The target is an isochorismatase-like domain-containing protein.

Target sequence: MKKQALVIIDIQNDITKNYKEIIGNINKAIAWAVGSNIHVIYIKHNNLSAGTRTFKPGTPGTELVSDMDIVSRNIFTKSKGNALTSEAFADFIKKNEICEFFIAGADAIACVKSTCYNMAKSGYTVHVLSDCITSYDKRKIDEMLQYYESKGCSVEKLSEIIGSTINPEC

Starting binder, a nanobody numbered sequentially along its chain: EVQLVESGGGLVQPGRSLTLSCAASGFTFSDRLVGWYRQAPGKQRELVAAIRSEEIIYADSVKGRFTISRDNAKNSIYLQMNSLRPEDTALYYCAALNREEPGFYWGQGTQVTVSS

The two are predicted to dock like this:
Amino acid sequence: MKKQALVIIDIQNDITKNYKEIIGNINKAIAWAVGSNIHVIYIKHNNLSAGTRTFKPGTPGTELVSDMDIVSRNIFTKSKGNALTSEAFADFIKKNEICEFFIAGADAIACVKSTCYNMAKSGYTVHVLSDCITSYDKRKIDEMLQYYESKGCSVEKLSEIIGSTINPEC
Amino acid sequence: EVQLVESGGGLVQPGRSLTLSCAASGFTFSDRLVGWYRQAPGKQRELVAAIRSEEIIYADSVKGRFTISRDNAKNSIYLQMNSLRPEDTALYYCAALNREEPGFYWGQGTQVTVSS
């Protein structure tokens, strides 16, 4: 029945305080998704690279931030930028026949970029929520919004989505 | 025992006002996402208004007409609905974030019907 998903990428304790400004907007998107009968999905990054210290599996840095509302058990891990490389997430998408994604999270120039590109390339409808994504380098956000559009994604503010009707069919 | 008890629904003429109330027991509204959702016949449920901490969210269709408020001392939330329109006709649900497991507590709903 639910064929749309809000996908919240990498909002975990090891993000810097520079990402805090979108947490409030992400919680608004979650409230919207609950009302709209849309899957709420949390993507956790596990950094498996030697020589780095953030997002390491089994550390508090990998946990979802406490200020974010957790409204579902749909929590999937990945170790690469593209969230579709998570087998559990890919299986969930297939099982539920998900065709349309609303994207939130970080980083706009990294995991969000890779995931949006690959979702669009795979034929999914992708909406990037521009006030629910951010980057450690705020100056790059406008360029990335143009990039997502150039790859076939829609870029929309959350306020533009809250008032719209969700088509339950693909 | 967790309960959400809604009241204040009814039949009203266009342009009139209603106040919905929701009292919680078995948990507190403070420090969690709480709000009002509605579902019209044949439509998906939609967010009307919600409060989280100090932030308030309204659907665009109700901004300027509806006001959500929370009284933590009475463990209650309210929805003041002014300038009601026929398209506001729906079953209105009180909801709160469940902190014991992922999901929401939901009330049974109170019907609001706006008709001549």
């Amino acid at each position: 029945m639910k064929k749309q998903a809000l996908v919240i990428i990498d909002i975990q304790n090891d993000i810097t305080k520079n990402y805090k400004e979108i947490i409030g907007n992400i919680n608004k998107a979650i409230a919207w998704a609950v009302g709209s009968n849309i899957h709420v999905i949390y993507i956790k990054h596990n950094n498996l690279s030697a020589g780095t210290r953030t997002f390491k599996p089994g550390t508090p840095g990998t946990e979802l931030v406490s200020d974010m509302d957790i409204v579902s058990r749909n929590i999937f891990t990945k170790s690469k930028g593209n969230a579709l490389t998570s087998e559990a997430f890919a299986d969930f998408i297939k099982k539920n026949e998900i065709c349309e994604f609303f994207i939130a999270g970080a980083d706009a120039i990294a995991c969000v970029k890779s995931t949006c590109y690959n979702m669009a390339k795979s034929g999914y409808t992708v909406h990037v929520l521009s006030d629910c994504i951010t980057s450690y380098d705020k100056r790059k956000i406008d360029e990335m919004l143009q990039y997502y559009e150039s790859k076939g994604c829609s870029v929309e503010k959350l306020s533009e989505i809250i008032g719209s009707t969700i088509n339950p069919e693909c | 025992e967790v309960q959400l008890v809604e009241s204040g629904g009814g039949l009203v003429q266009p342009g009139r006002s209603l106040t919905l109330s929701c009292a919680a027991s078995g948990f507190t509204f403070s420090d969690r996402l709480v709000g009002w959702y509605r579902q019209a016949p044949g439509k998906q449920r939609e967010l009307v208004a919600a409060i989280r901490s100090e932030e308030i969210i309204y659907a665009d269709s109700v901004k300027g007409r509806f006001t959500i408020s929370r009284d933590n001392a009475k463990n209650s939330i309210y929805l003041q609905m002014n300038s009601l329109r026929p398209e506001d006709t729906a079953l209105y649900y009180c909801a709160a974030l469940n902190r014991e497991e992922p999901g929401f507590y939901w009330g049974q709903g109170t019907q609001v019907t706006v008709s001549s």

All structures and effects on binding described here are computed predictions, not laboratory measurements.

## Step 1: I57V

The binder's Ile57, in the CDR2 loop, rests against target Lys28, and I57V shortens it by one carbon. Predicted binding is essentially unchanged. Valine still reaches Lys28, so the extra carbon seems dispensable. The starting design is kept.

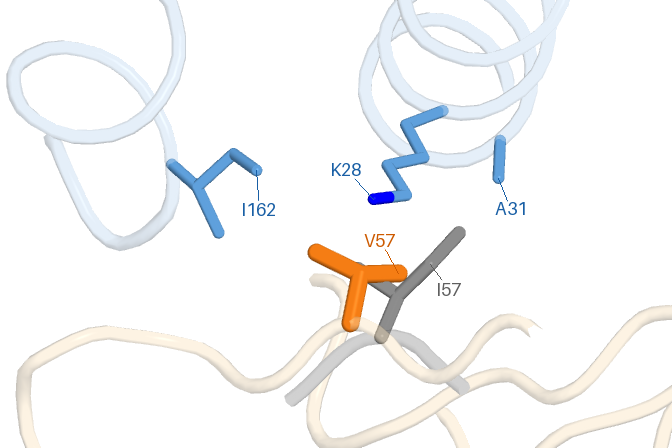
I57V beside target Lys28, Ala31 and Ile162, with the old side chain in gray, the new one in orange and target residues in blue. The close-ups each come from a single predicted structure, whose polar contacts are dashed; the text goes by what most predictions agree on, which may be fewer bonds.

## Step 2: L97I/F104Y

In the binder's CDR3 loop, Leu97 touches target Asp69, while Phe104 lies against target Val34 and Val71. L97I/F104Y moves a branch in the first side chain and adds a hydroxyl to the second. The pair performs about as well as the starting design in silico and is not adopted. Both positions keep their partners, which may explain the tie, although binder Leu33 and Arg52 lose some contacts.

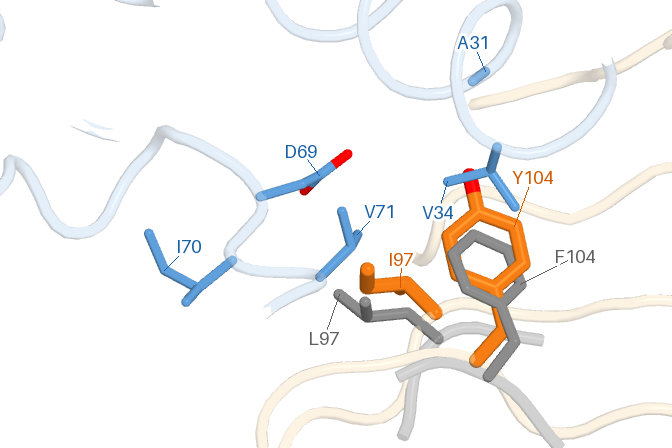
L97I/F104Y with target Ala31, Val34, Asp69, Ile70 and Val71.

## Step 3: E55K

Glu55 in CDR2 sits against target Lys28, and E55K reverses its charge. By the model, this variant is far less likely to bind, and it is dropped. It cannot be placed reliably on the target, so there are no new contacts to inspect. Repulsion between two positively charged lysines is a plausible cause.

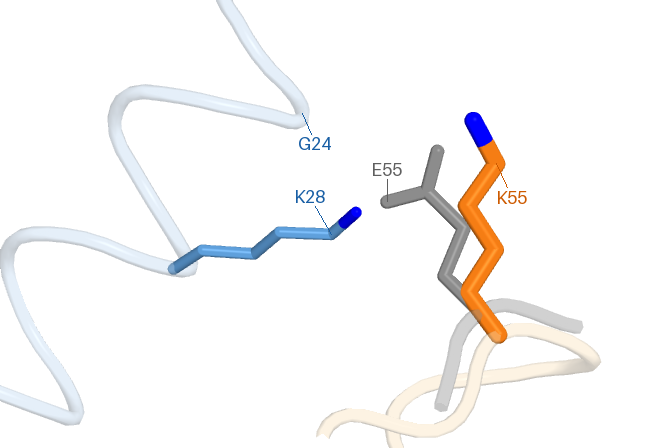
E55K near target Gly24 and Lys28.

## Step 4: L97N

L97N replaces the CDR3 leucine touching target Asp69 with a polar residue of similar size. The swap is predicted to improve binding, making this the best design so far.

Asn97 hydrogen-bonds to the backbone of target Ile70 and contacts Val71. Nearby, binder Gly103 forms a backbone hydrogen bond with the same Ile70, and binder Arg32 gains a bond to the target's Ser66 backbone and a salt bridge to Asp69. An amide can pair with exposed backbone as leucine cannot, which probably helps seat CDR3 along this target loop.

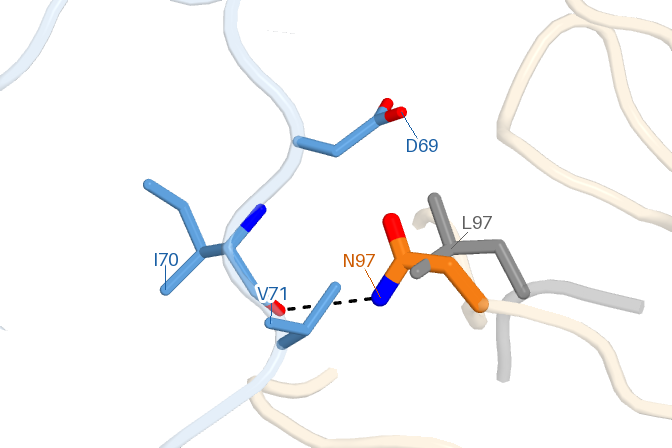
L97N beside target Asp69, Ile70 and Val71.

## Step 5: P102R

Pro102 in CDR3 leans on target Ile70 and Arg73. P102R trades its rigid ring for a long, charged chain and frees a backbone NH. The model sees little difference in binding, so proline stays.

Arg102 adds contacts with target Ser72 and Ile75, including a backbone-to-backbone hydrogen bond with Ser72, and binder Arg99 reaches target Val65 and Ser66. However, binder Arg32 and Glu55 lose their salt bridges, so gains and losses may cancel.

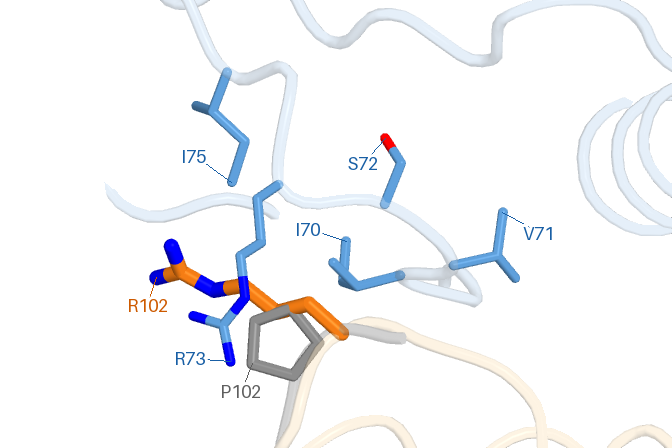
P102R with target Ile70, Ser72, Arg73 and Ile75.

## Step 6: F104Y

F104Y now comes alone, adding a hydroxyl to the binder ring that covers target Val34 and Val71. It underperforms the best design so far by a wide margin in silico and is discarded.

Tyr104 still touches both valines, but binder Arg32 loses its bonds to target Ser66 and Asp69. The hydroxyl may sit awkwardly on this hydrophobic patch and disturb the arrangement that came with Asn97. That would fit step 2, where tyrosine was tolerated in a design lacking that arrangement.

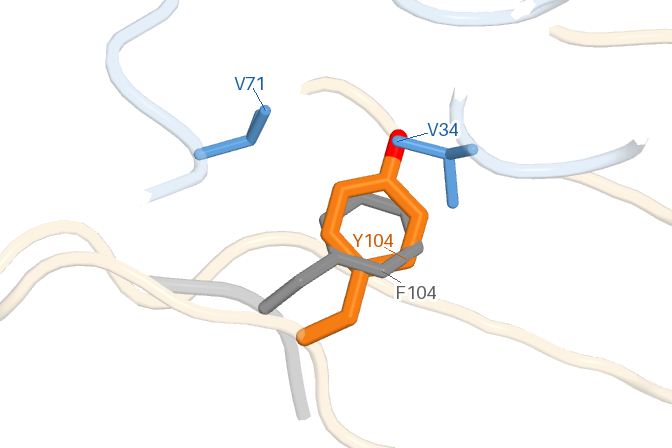
F104Y against target Val34 and Val71.

## Step 7: R32Y

Arg32 in CDR1 bonds to the backbone of target Ser66 and forms a salt bridge with Asp69. R32Y substitutes an uncharged aromatic ring. The variant is predicted to bind worse, so arginine remains.

Tyr32 keeps the Ser66 bond and touches Asp69 without pairing charges, while binder Gly103 loses its bond to target Ile70. The salt bridge also vanished in step 5 at no net cost, so the ring's fit may matter as well as the missing charge.

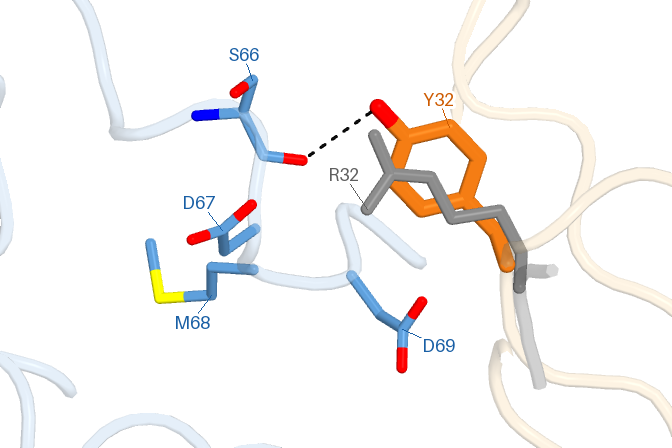
R32Y alongside target Ser66, Asp67, Met68 and Asp69.

## Step 8: N97R

Binder Asn97 holds the backbone of target Ile70 and touches Val71, and N97R puts a longer, positive side chain there. This is predicted to impair binding severely and is not kept. The model finds no dependable arrangement for the complex. Arginine is probably too long for a space that accommodates asparagine, leucine or isoleucine.

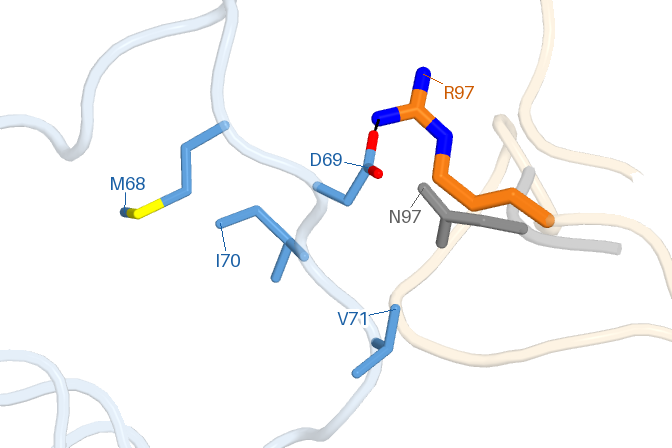
N97R near target Met68, Asp69, Ile70 and Val71.

## Step 9: P102R/G103A

P102R/G103A changes two CDR3 neighbors: Pro102, which touches target Ile70 and Arg73, and Gly103, whose backbone bonds to Ile70. Together they outperform the best design so far in silico, and both are carried forward.

Arg102 again pairs with the backbone of target Ser72 and reaches Ile75, while Ala103 only grazes Ile70 and Val71. Binder Arg99 gains bonds to the backbone of target Val65 and Met68, though binder Arg45 loses one to Val34. Since P102R alone made little difference, alanine appears to matter, at least beside arginine. It may restrain a loop that is too flexible without its proline.

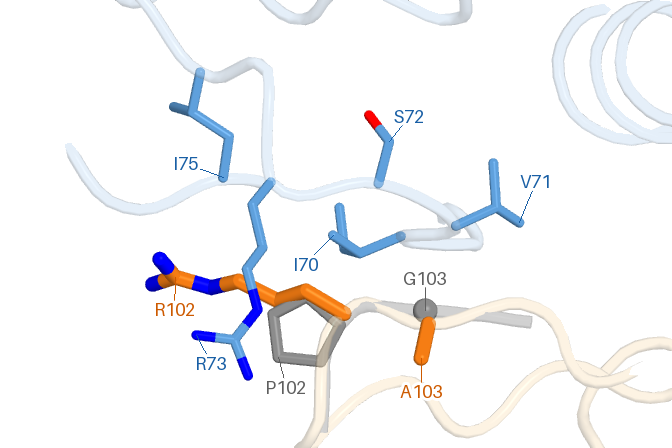
P102R/G103A with target Ile70, Val71, Ser72, Arg73 and Ile75.

## Step 10: E55D

Binder Glu55 now forms a salt bridge with target Lys28, and E55D keeps the charge on a shorter chain. Predicted binding holds steady, and glutamate is retained. Asp55 makes no consistent target contact, suggesting that the bridge contributes little. The penalty in step 3 therefore more likely reflects the added positive charge than a lost contact.

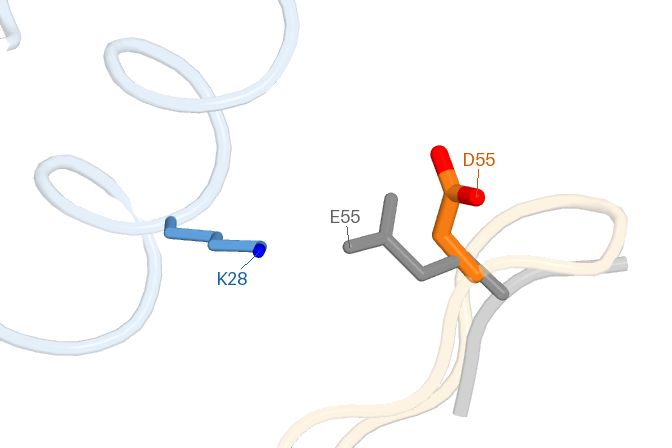
E55D near target Lys28.

## Step 11: L33Y/A103G

L33Y/A103G enlarges CDR1's Leu33, which rests on target Ala31, and removes the methyl of binder Ala103, which brushes target Ile70 and Val71. The result is predicted to bind much worse, and neither swap is kept.

Tyr33 spreads across target Asn27, Lys28 and Ala31, while Gly103 makes only faint contact. Binder Gln44 and Arg99 lose bonds to the backbone of target Ile166 and Val65, respectively, although other contacts appear. Crowding at the target helix or a looser CDR3 could be responsible, and this step cannot separate the two.

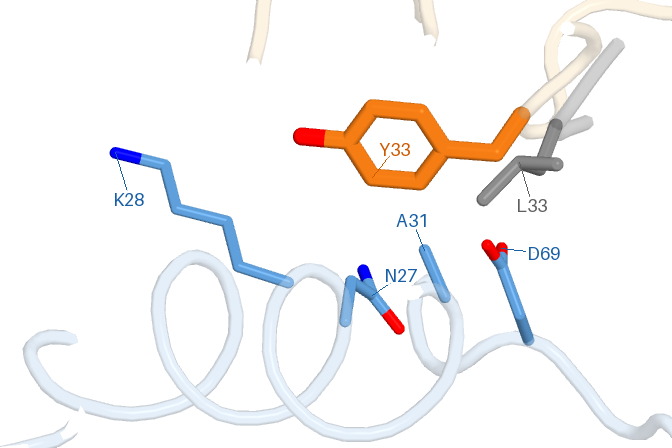
L33Y with target Asn27, Lys28, Ala31 and Asp69.

## Step 12: I57Y

At this point binder Ile57 only skims target Lys28. I57Y gives it a larger, aromatic side chain. The model rates the variant more likely to bind, and it becomes the best design so far. Tyr57 has no persistent contact with the target, so the contacts do not explain the gain.

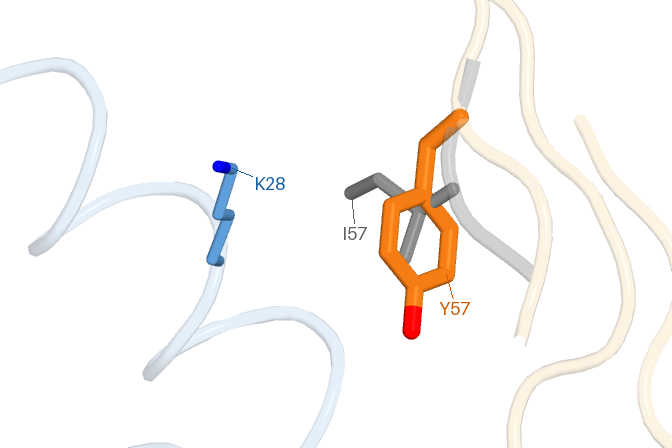
I57Y near target Lys28.

## Step 13: R52K/N97Y

Arg52 in CDR2 touches target Asn27, bonds to the Asp67 backbone and forms a salt bridge with Asp69. Binder Asn97 engages target Ile70 and Val71. R52K/N97Y keeps the charge of the first and makes the second aromatic. The pair underperforms heavily in silico and is set aside.

No reliable model of the complex emerges. Lysine offers fewer hydrogen-bond donors than arginine, and tyrosine may overfill position 97, as arginine seemed to, but either swap could account for the loss.

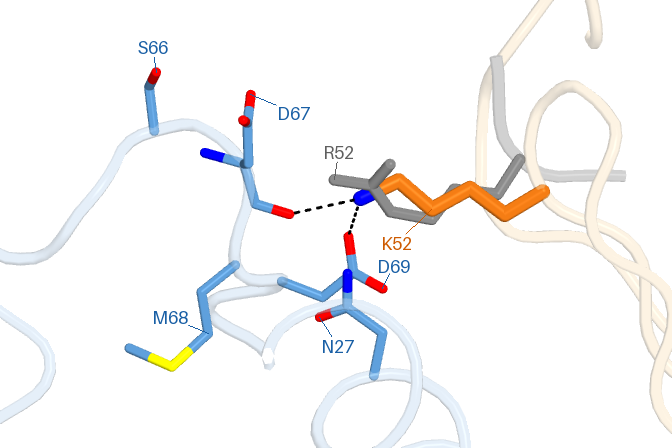
R52K with target Asn27, Ser66, Asp67, Met68 and Asp69.

## Step 14: N97L

N97L restores the binder's original leucine, removing the amide that bonds to target Ile70 beside Val71. The reversal is predicted to impair binding sharply, so asparagine stays.

Leu97 touches target Asp69 and Val71 but lacks the hydrogen bond, and binder Arg99 lets go of target Val65, Ser66 and Met68. Together with step 4, this suggests that Asn97 helps position the rest of CDR3.

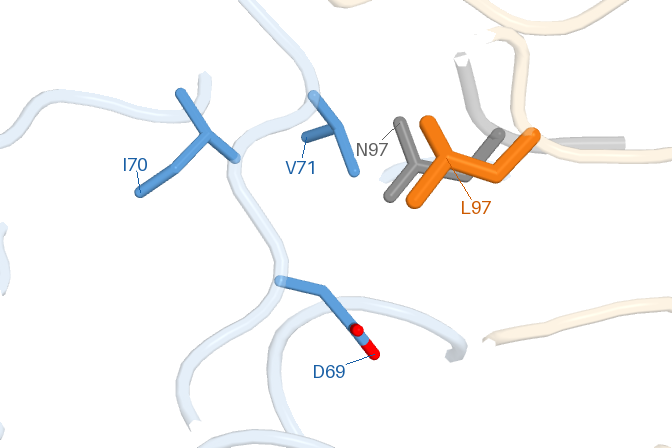
N97L beside target Asp69, Ile70 and Val71.

## Step 15: R32H/R102W

R32H/R102W replaces two binder arginines with rings. Arg32 now bonds only to the backbone of target Ser66, while Arg102 lies against target Ile70, Arg73 and Ile75 and pairs backbones with Ser72. The variant roughly matches the best design so far in silico and is not adopted.

His32 keeps the Ser66 bond and adds one to target Asp69, and Trp102 reproduces the arginine's contacts. A positive charge thus seems unnecessary at either position in this setting.

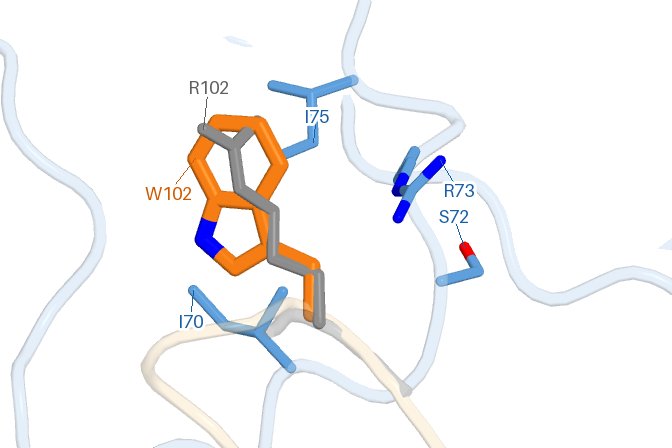
R102W with target Ile70, Ser72, Arg73 and Ile75.

## What the target asks of a binder

The best design overall carries I57Y/L97N/P102R/G103A and is predicted to bind far better than the starting nanobody.

Final sequence: EVQLVESGGGLVQPGRSLTLSCAASGFTFSDRLVGWYRQAPGKQRELVAAIRSEEIYYADSVKGRFTISRDNAKNSIYLQMNSLRPEDTALYYCAANNREERAFYWGQGTQVTVSS

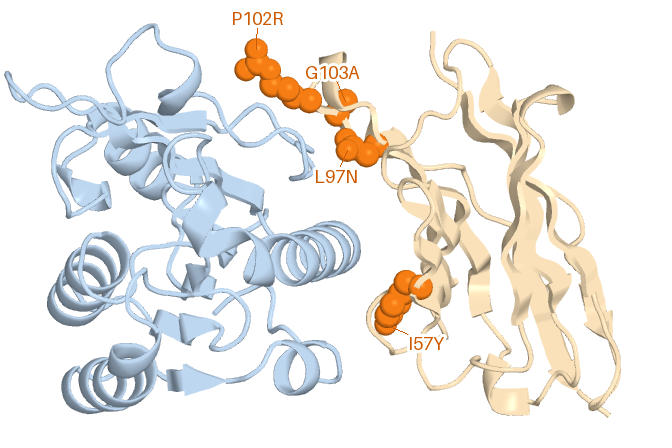
The whole final complex, with the target in pale blue, the binder in pale orange and side chains that differ from the start as orange spheres.

The predictions favor a binder that hydrogen-bonds to the exposed backbone of the target loop from Val65 to Ser72. The clearest preference is for a compact polar side chain, asparagine, at binder position 97, supported by Arg99 and by arginine or histidine at 32. Position 102 accepts arginine or tryptophan, both offering a backbone NH and a broad packing surface, and alanine is favored at 103 beside Arg102. Tyrosine is preferred at 57 for reasons that remain unclear.

Around these, binder Arg52 and Glu101 complement the charges of target Asp69 and Arg73. Binder Leu33, Phe104 and Trp106 supply hydrophobic contact over target Ala31, Val34 and Val71, while framework Tyr37, Gln44 and Arg45 bond to target backbone. Most of these roles rest on modelled contacts rather than isolated swaps.

The predictions argue against leucine or a bulky residue at binder position 97, a positive charge at 55, and tyrosine at 32 or 104 once Asn97 is present. L33Y and R52K also deserve caution, though each was tried only alongside another swap.